Student: The target is a DUF4440 domain-containing protein from Alphaproteobacteria: MKIKNFFSQIIILLILLSPVKSTTLSEFEITKQLIWNKEIKIYKSRAESGLNYYINNTSQNYIGWPPGLEKPMGYDQLKLNQTKITFPNSEKIQLFFDNIVIEDNTAIIYYHTHRTVLPNGNKVNQRYHICHVWSKNKKNEWKLLGAMGRLVNSS

The starting nanobody, numbered sequentially, is: QVQLVESGGGSVQAGGSLRLSCAASGTLGDIQSMGWFRQAPGKEREGVAALLTGDGSTYYADSVKGRFTVSLDNAKNTVYLQMNSLKPEDTALYYCAASTYVSVNDISPDYVKYWGQGTQVTVSA

The predicted pose of the binder on its target:
Amino acid sequence: MKIKNFFSQIIILLILLSPVKSTTLSEFEITKQLIWNKEIKIYKSRAESGLNYYINNTSQNYIGWPPGLEKPMGYDQLKLNQTKITFPNSEKIQLFFDNIVIEDNTAIIYYHTHRTVLPNGNKVNQRYHICHVWSKNKKNEWKLLGAMGRLVNSS
Amino acid sequence: QVQLVESGGGSVQAGGSLRLSCAASGTLGDIQSMGWFRQAPGKEREGVAALLTGDGSTYYADSVKGRFTVSLDNAKNTVYLQMNSLKPEDTALYYCAASTYVSVNDISPDYVKYWGQGTQVTVSA
């Protein structure tokens, strides 16, 4: 996590001394922010270094179903896709957090995206609903385990 | 609701510096980014700089990279824009903005949820 603690170290220190601005972040809020920051960095990294961050934060047991594929794809296909993406590129995407469920070592995050510029620079108006499943491994690392996305009709 | 109050605008000679401040108040829990937009006469409002509240990442318009710095003081809920090496083309009405979305590699006004009233920056030759 950030930065995780861009300010959380101050918050933790101040809990006993300054209750007005001091909040104890719940375990839920800490995990939510960690997962959301990982999602943001997946997309931010695409324009700068392709899929490297995505691959490094995805379980080897991953199975996902991106929009437009006839069947789900696994981790090996994700790694192969890195050879097909050009970077740096001009991609522009907006991310909108919707919801998250966290139980034990499992997190299911829901968000939507709006891509306005493709990696090749072409302007588009692509909107997707995304569901990602994250799992915490034995090393206490959150890794992407499953994914499903759907294209949202613009009309 | 969120209120954004800008201050620090004014007139300065080319090459000078100004620091804008934007104090945020209200229910800030859903805010994902804060930043600055500007609008020159006869032009569309454009993104200047933005900061993600989650990880502190910053974004800058190409025209201001290296000259402007956006920062956040979480204890005061205040975002700053330090503007150095000002040029006449930086003359504009500057708006503080807060958003509930994250924009990757772009600073778009279309999804800004809260705007300040604006503070004028005038840079003379």
């Amino acid at each position: 996590m950030k930065i995780k603690n861009f300010f959380s170290q101050i918050i933790i220190l101040l809990i006993l001394l300054s209750p007005v601005k001091s909040t104890t972040l719940s375990e839920f809020e800490i995990t939510k922010q960690l997962i959301w920051n990982k999602e943001i960095k997946i997309y931010k990294s695409r324009a700068e270094s392709g899929l490297n961050y995505y691959i490094n934060n995805t379980s080897q047991n991953y199975i996902g179903w991106p929009p437009g594929l006839e069947k789900p794809m696994g981790y090996d296909q994700l790694k192969l896709n890195q050879t097909k993406i050009t970077f740096p590129n001009s991609e522009k995407i907006q991310l909108f957090f919707d919801n998250i469920v966290i139980e034990d070592n499992t997190a299911i995050i829901y968000y939507h995206t709006h891509r306005t510029v493709l990696p090749n620079g072409n302007k588009v108006n692509q909107r997707y609903h995304i569901c990602h499943v994250w799992s915490k491994n034995k090393k206490n690392e959150w890794k992407l385990l499953g994914a499903m996305g759907r294209l949202v009709n613009s009309s | 609701q969120v209120q954004l109050v800008e201050s620090g605008g004014g007139s300065v000679q080319a090459g000078g510096s100004l620091r804008l401040s934007c104090a945020a108040s209200g229910t800030l829990g859903d805010i994902q980014s804060m930043g600055w937009f500007r609008q020159a006469p006869g032009k569309e409002r454009e993104g200047v700089a933005a900061l993600l509240t989650g990880d502190g990442s910053t974004y800058y318009a190409d025209s201001v990279k290296g000259r402007f710095t956006v920062s956040l003081d979480n204890a005061k809920n205040t975002v700053y824009l330090q503007m150095n090496s000002l040029k006449p083309e930086d003359t504009a009405l500057y708006y503080c903005a807060a958003s509930t979305y994250v924009s990757v590699n772009d600073i778009s006004p279309d999804y800004v949820k809260y705007w300040g009233q604006g503070t004028q920056v005038t840079v003379s030759a």

Tutor: All structures and binding effects here are model predictions, so experiments could show something different.

Student: What do G54L, V104I and Y111K do in the first round?

Tutor: The modelled interaction gets stronger, and all three are kept. In CDR2, Leu54 rests against the target's Asn37, which glycine only grazed. In CDR3, Ile104 keeps valine's contacts and adds the target's Ile93. Lys111 gains a hydrogen bond to target Gln94 but brings its positive charge near Arg127. The binder also repositions, and no single mutation can take the credit.

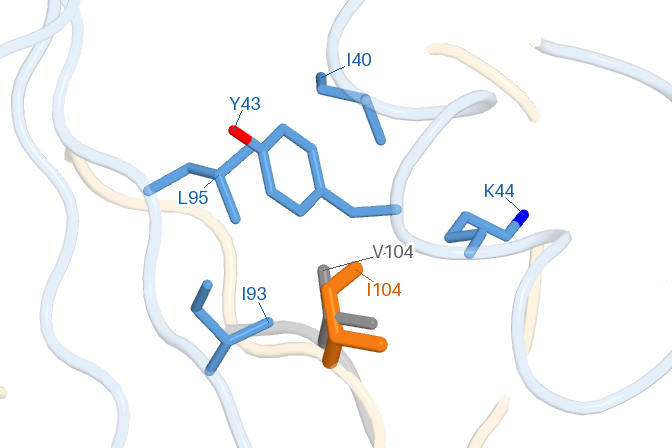
V104I beside target Tyr43, Lys44 and Ile93, with the old side chain gray, the new one orange and the target blue. In every panel, a dashed line is a polar contact in that particular model; only those that persist from model to model count as bonds in the text.

Student: What about D106Y on top of those?

Tutor: It strengthens the modelled interaction and joins the best design so far. Aspartate touched only the target's Lys92, while tyrosine also reaches Ile93. A broad ring probably covers this stretch of strand better. As the binder resettles, its Ile104 also meets target Leu95.

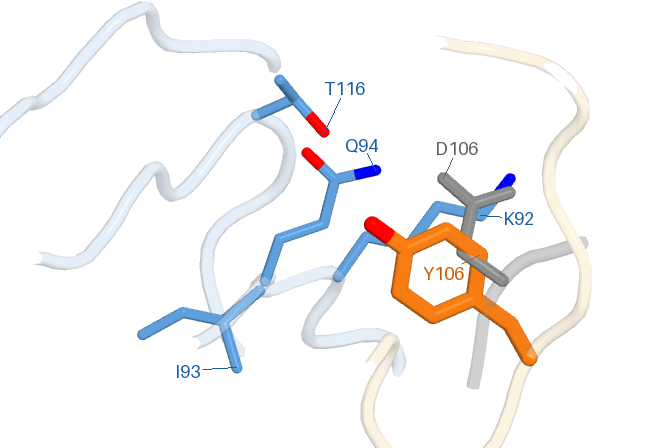
D106Y with target Lys92, Ile93 and Gln94.

Student: And L54G, Y101G and Y106D together?

Tutor: The modelled interaction gets weaker, so they are dropped. Gly54 gives up leucine's hold on the target's Gln33, Trp36 and Asn37, Gly101 only skims Gln94 and Phe96, and Asp106 loses Ile93. Each removes nonpolar surface, a plausible shared cause.

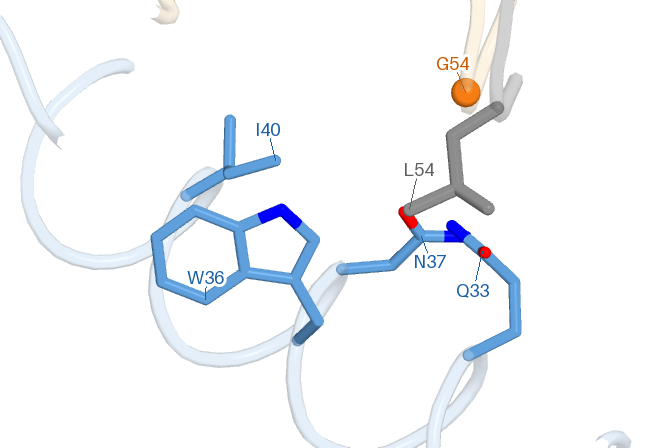
L54G with target Gln33, Trp36 and Asn37.

Student: How does Y101P fare with Y106D?

Tutor: This pair makes the modelled interaction much weaker and is discarded. Pro101 keeps the target's Phe96 but loses Gln94, and Asp106 again misses Ile93. The binder moves, pulling its Ile104 off target Tyr43 and Leu95.

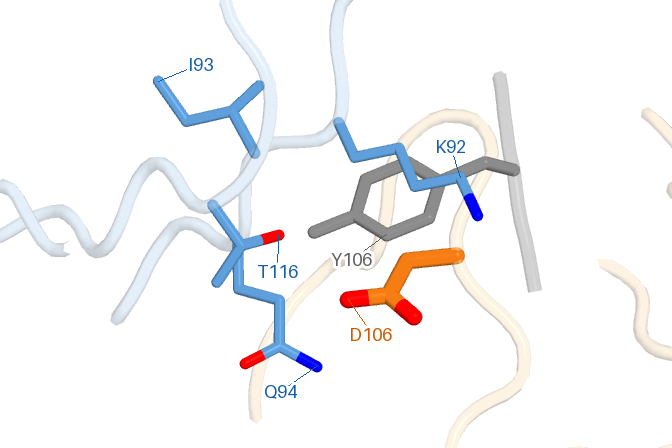
Y106D with target Lys92, Ile93 and Gln94.

Student: What happens with Y106W and K111T?

Tutor: The modelled interaction weakens sharply, and neither stays. Trp106 trades the target's Ile93 for Thr116. Thr111 still hydrogen-bonds to target Gln94 but loses His114 and Phe96, perhaps because it is too short. Either mutation could be responsible.

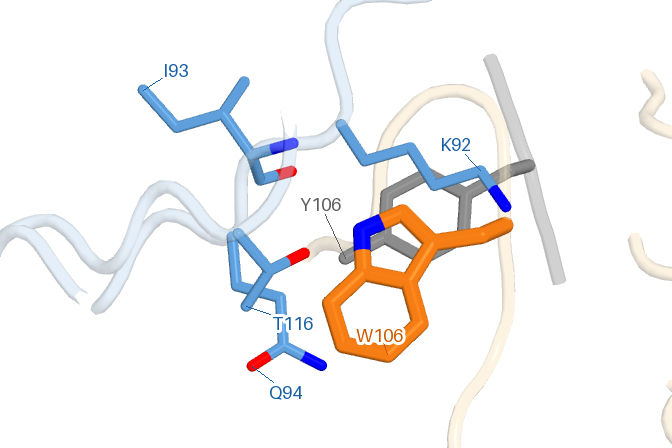
Y106W with target Lys92, Ile93 and Thr116.

Student: What follows from D55N, Y101P and K111Y?

Tutor: A stronger modelled interaction, so all three carry forward. At binder position 55, a salt bridge to the target's Lys44 gives way to a hydrogen bond with Asn37. Pro101 now touches both Gln94 and Phe96, so proline can fit here. Tyr111 lies against the same pair and hydrogen-bonds to His114 and Arg127, plausibly also relieving lysine's repulsion from Arg127.

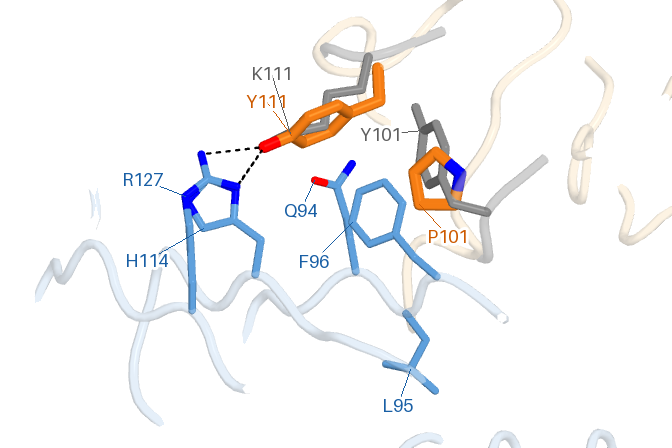
K111Y and Y101P with target Gln94, Phe96, His114 and Arg127.

Student: Where do L52I and Y106F lead?

Tutor: The modelled interaction gets stronger, giving a new best design so far. Ile52 meets the target's Ile40 as leucine did, and Phe106 covers Lys92, Ile93 and Gln94 as tyrosine did. The hydroxyl seems dispensable, but these contacts don't explain the gain.

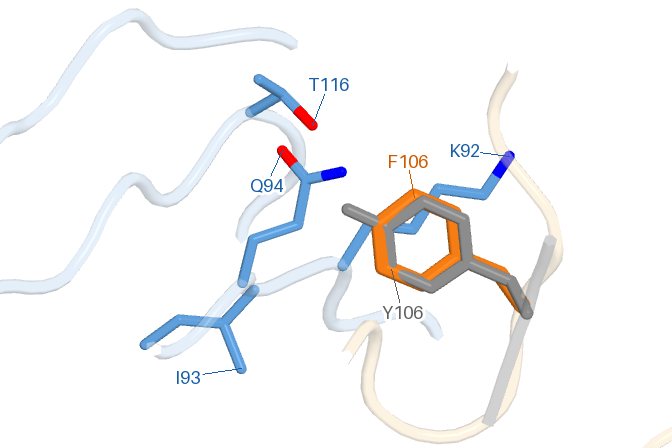
Y106F with target Lys92, Ile93 and Gln94.

Student: What about L54V with S108Y?

Tutor: Together they make the modelled interaction far weaker and are set aside. The shorter Val54 loses the target's Gln33 and Trp36 and hardly reaches Asn37. Tyr108 gains contact with target Gln94 and Thr116, but the binder's Ile104 loses Leu95 and its Phe106 loses Ile93.

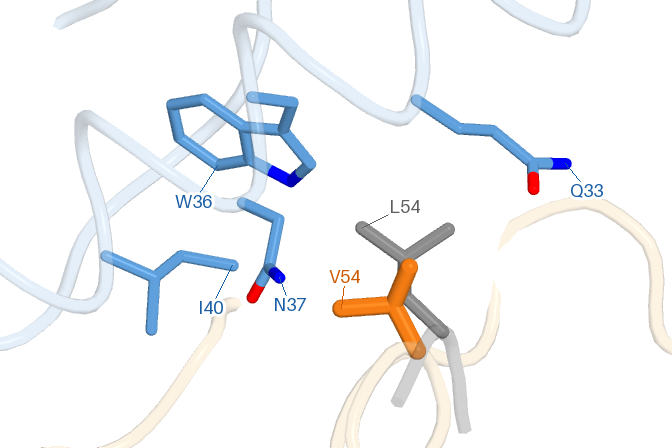
L54V with target Gln33, Trp36 and Asn37.

Student: And Q32Y, N105Y and Y111L?

Tutor: The modelled interaction is much weaker, and all are rejected. No reliable binding arrangement emerges, so the new contacts are unknown. The old side chains all made hydrogen bonds: Gln32 in CDR1 to the target's Trp36, Asn105 to Lys44 and Glu48, and Tyr111 to His114 and Arg127. Disturbing those may be the cost.

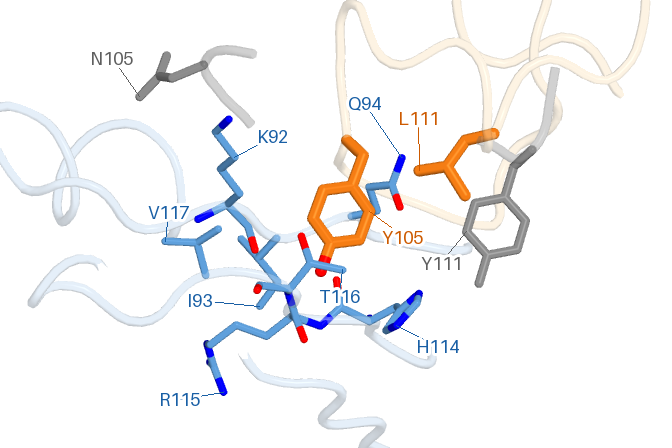
N105Y and Y111L laid onto the earlier design's pose, with target Lys92, Gln94 and His114.

Student: What does I52Y do alone?

Tutor: It weakens the modelled interaction, so Ile52 stays. Both side chains touch the target's Ile40. A compact aliphatic group may suit that spot better, though the contacts don't show why.

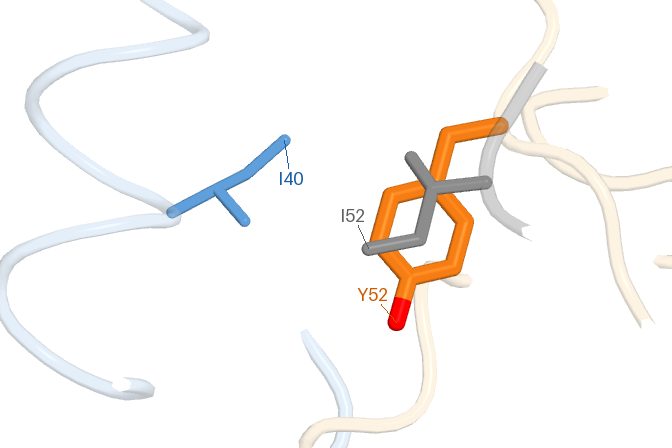
I52Y with target Ile40.

Student: And L54G alone?

Tutor: The modelled interaction becomes far weaker, so leucine remains. Glycine has no side chain to lay across the target's Gln33, Trp36 and Asn37. The binder's Asn55 and Asn105 also lose their hydrogen bonds to Asn37 and Lys44, suggesting that Leu54 steadies the wider interface.

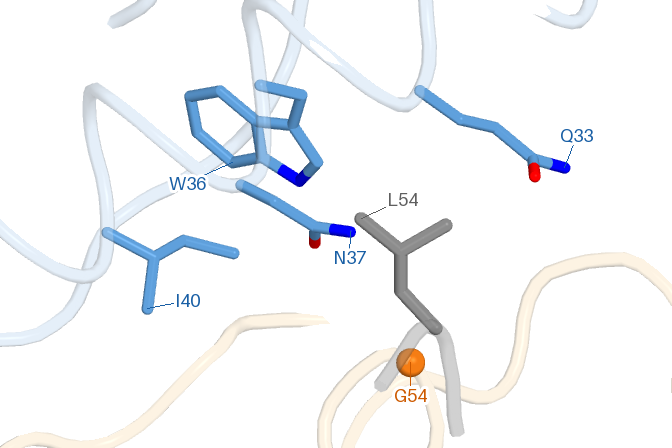
L54G with target Gln33, Trp36 and Asn37.

Student: How do I104L, N105Y and D110L turn out?

Tutor: They greatly weaken the modelled interaction and are left behind. The binder can't be placed with any certainty. Ile104 had nestled among the target's Tyr43, Lys44, Ile93 and Leu95, Asn105 had bonded to Lys44 and Glu48, and Asp110 had only brushed Gln94. Which change hurts is unresolved.

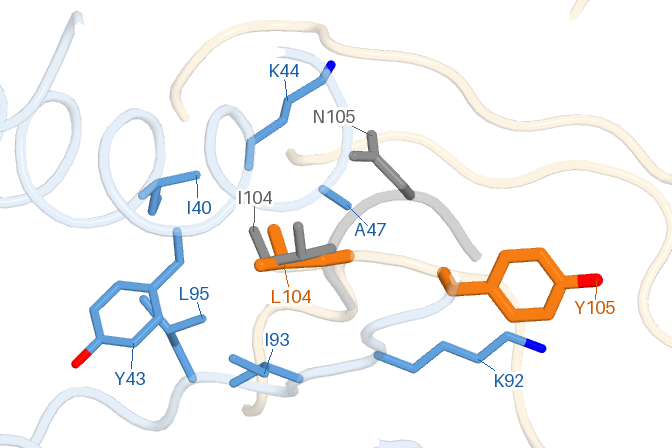
I104L and N105Y with target Tyr43, Lys44, Ile93 and Leu95.

Student: What comes of L54S?

Tutor: A much weaker modelled interaction, with no dependable placement, so it isn't kept. Small, polar serine probably cannot replace leucine's nonpolar surface against the target's Trp36 and its helix neighbours.

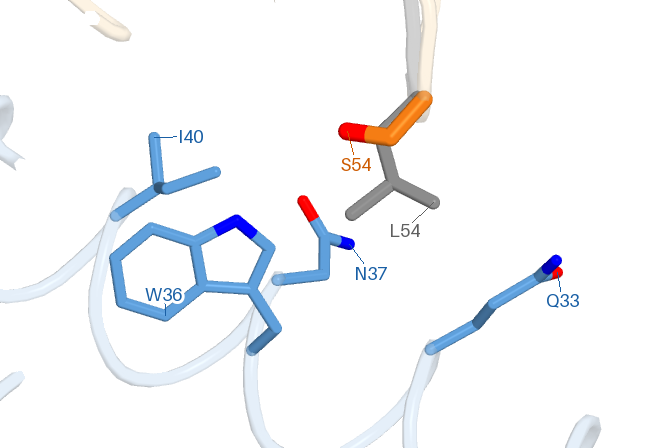
L54S laid onto the earlier design's pose, with target Gln33, Trp36 and Asn37.

Student: What about L54Y, I104L and S108R?

Tutor: The modelled interaction gets far weaker, and the set is dropped. The binder's position is again uncertain. Leu54 and Ile104 had fitted closely against the target's helix, while Ser108 had scarcely met Gln94. Altered shape or added bulk could be at fault, but the effects can't be separated.

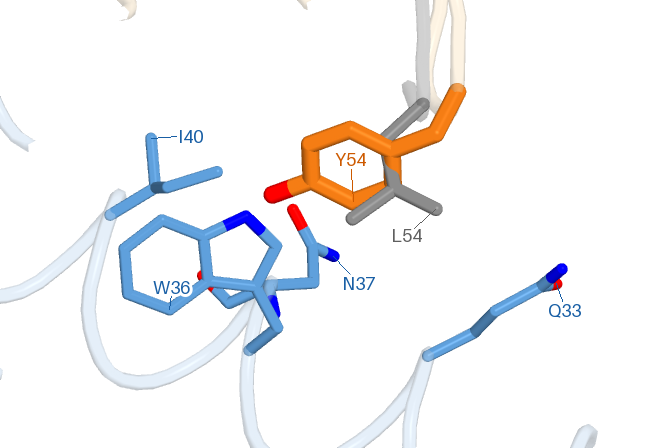
L54Y laid onto the earlier design's pose, with target Gln33, Trp36 and Asn37.

Student: How does Q32M do?

Tutor: It leaves the modelled interaction much weaker, so Gln32 is retained. Methionine is similar in size but lacks the amide that hydrogen-bonds to the target's Trp36. It finds no lasting contact and the binder moves, suggesting that this bond helps position it.

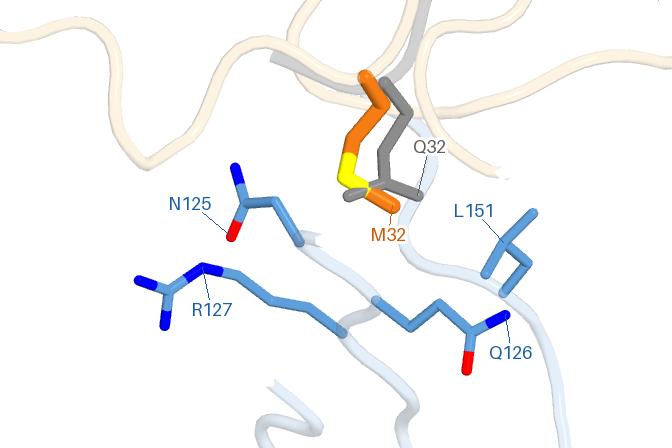
Q32M with the old binder laid onto the new pose, near target Asn125, Gln126, Arg127 and Leu151.

Student: And T100A?

Tutor: The modelled interaction gets weaker, and threonine stays. Thr100 only grazes the target's Phe96, and alanine makes no consistent contact. So light a touch hardly explains the loss; threonine might help shape CDR3.

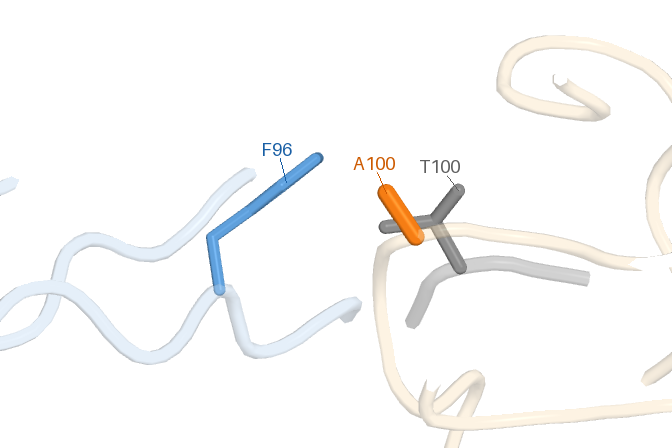
T100A with target Phe96.

Student: What is the effect of N105H?

Tutor: The modelled interaction weakens greatly, so it is rejected. Asn105 hydrogen-bonded to the target's Lys44 and Glu48, whereas histidine lies against Lys92. The binder shifts, and its Phe106 loses Lys92 and Ile93. A small amide seems to suit this charged pair better than a ring.

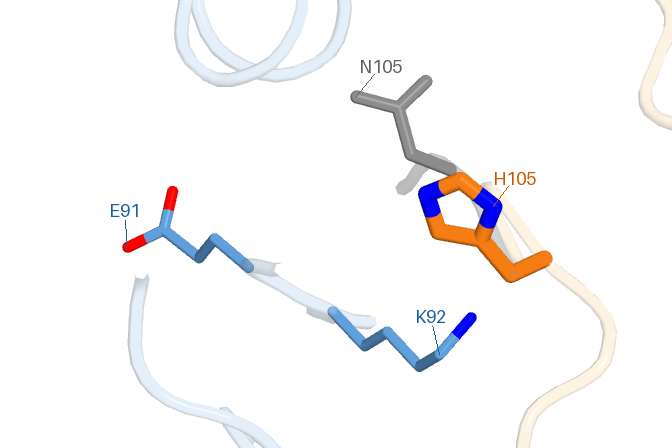
N105H with the old binder laid onto the new pose, near target Glu91 and Lys92.

Student: Which design comes out best overall?

Tutor: The one from round seven, carrying L52I, G54L, D55N, Y101P, V104I and D106F. Its interface is confidently predicted, and its modelled interaction is far stronger than the starting design's.

Its sequence is: QVQLVESGGGSVQAGGSLRLSCAASGTLGDIQSMGWFRQAPGKEREGVAALITLNGSTYYADSVKGRFTVSLDNAKNTVYLQMNSLKPEDTALYYCAASTPVSINFISPDYVKYWGQGTQVTVSA

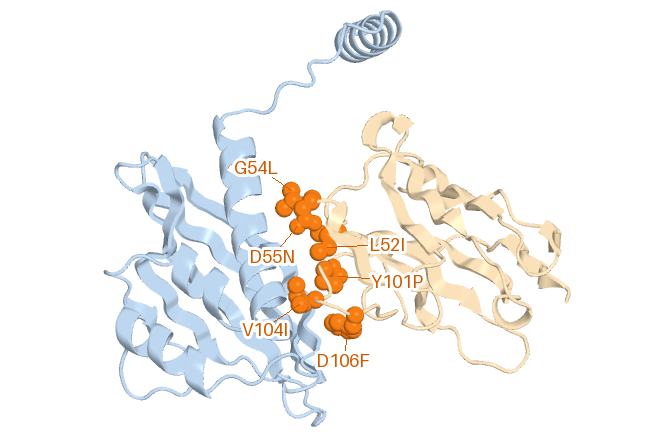
The final complex, with the target pale blue, the binder pale orange and side chains that differ from the start as orange spheres.

Student: So what does this target want from a binder?

Tutor: The predictions favor gripping its helix and neighbouring strand together. Along the helix, they favor the binder's Gln32 hydrogen-bonding to Trp36, Leu54 covering Gln33, Trp36 and Asn37, and an aliphatic residue at 52 against Ile40. A small amide at 105 suits the target's Lys44 and Glu48.

Along the strand, the binder's Val102 and Ile104 make backbone hydrogen bonds with Leu95 and Ile93, and Ile104's side chain bridges to the helix. The predictions favor phenylalanine or tyrosine at 106, over target Lys92 to Gln94, and keeping Thr100. The best design also has Asn55, Pro101 and Tyr111, though their benefits were never isolated.

They disfavor glycine or serine at 54, methionine at 32, tyrosine at 52, histidine at 105 and aspartate at 106. Tryptophan at 106, leucine at 104 and large residues at 108 are suspect too, but appeared only alongside other mutations.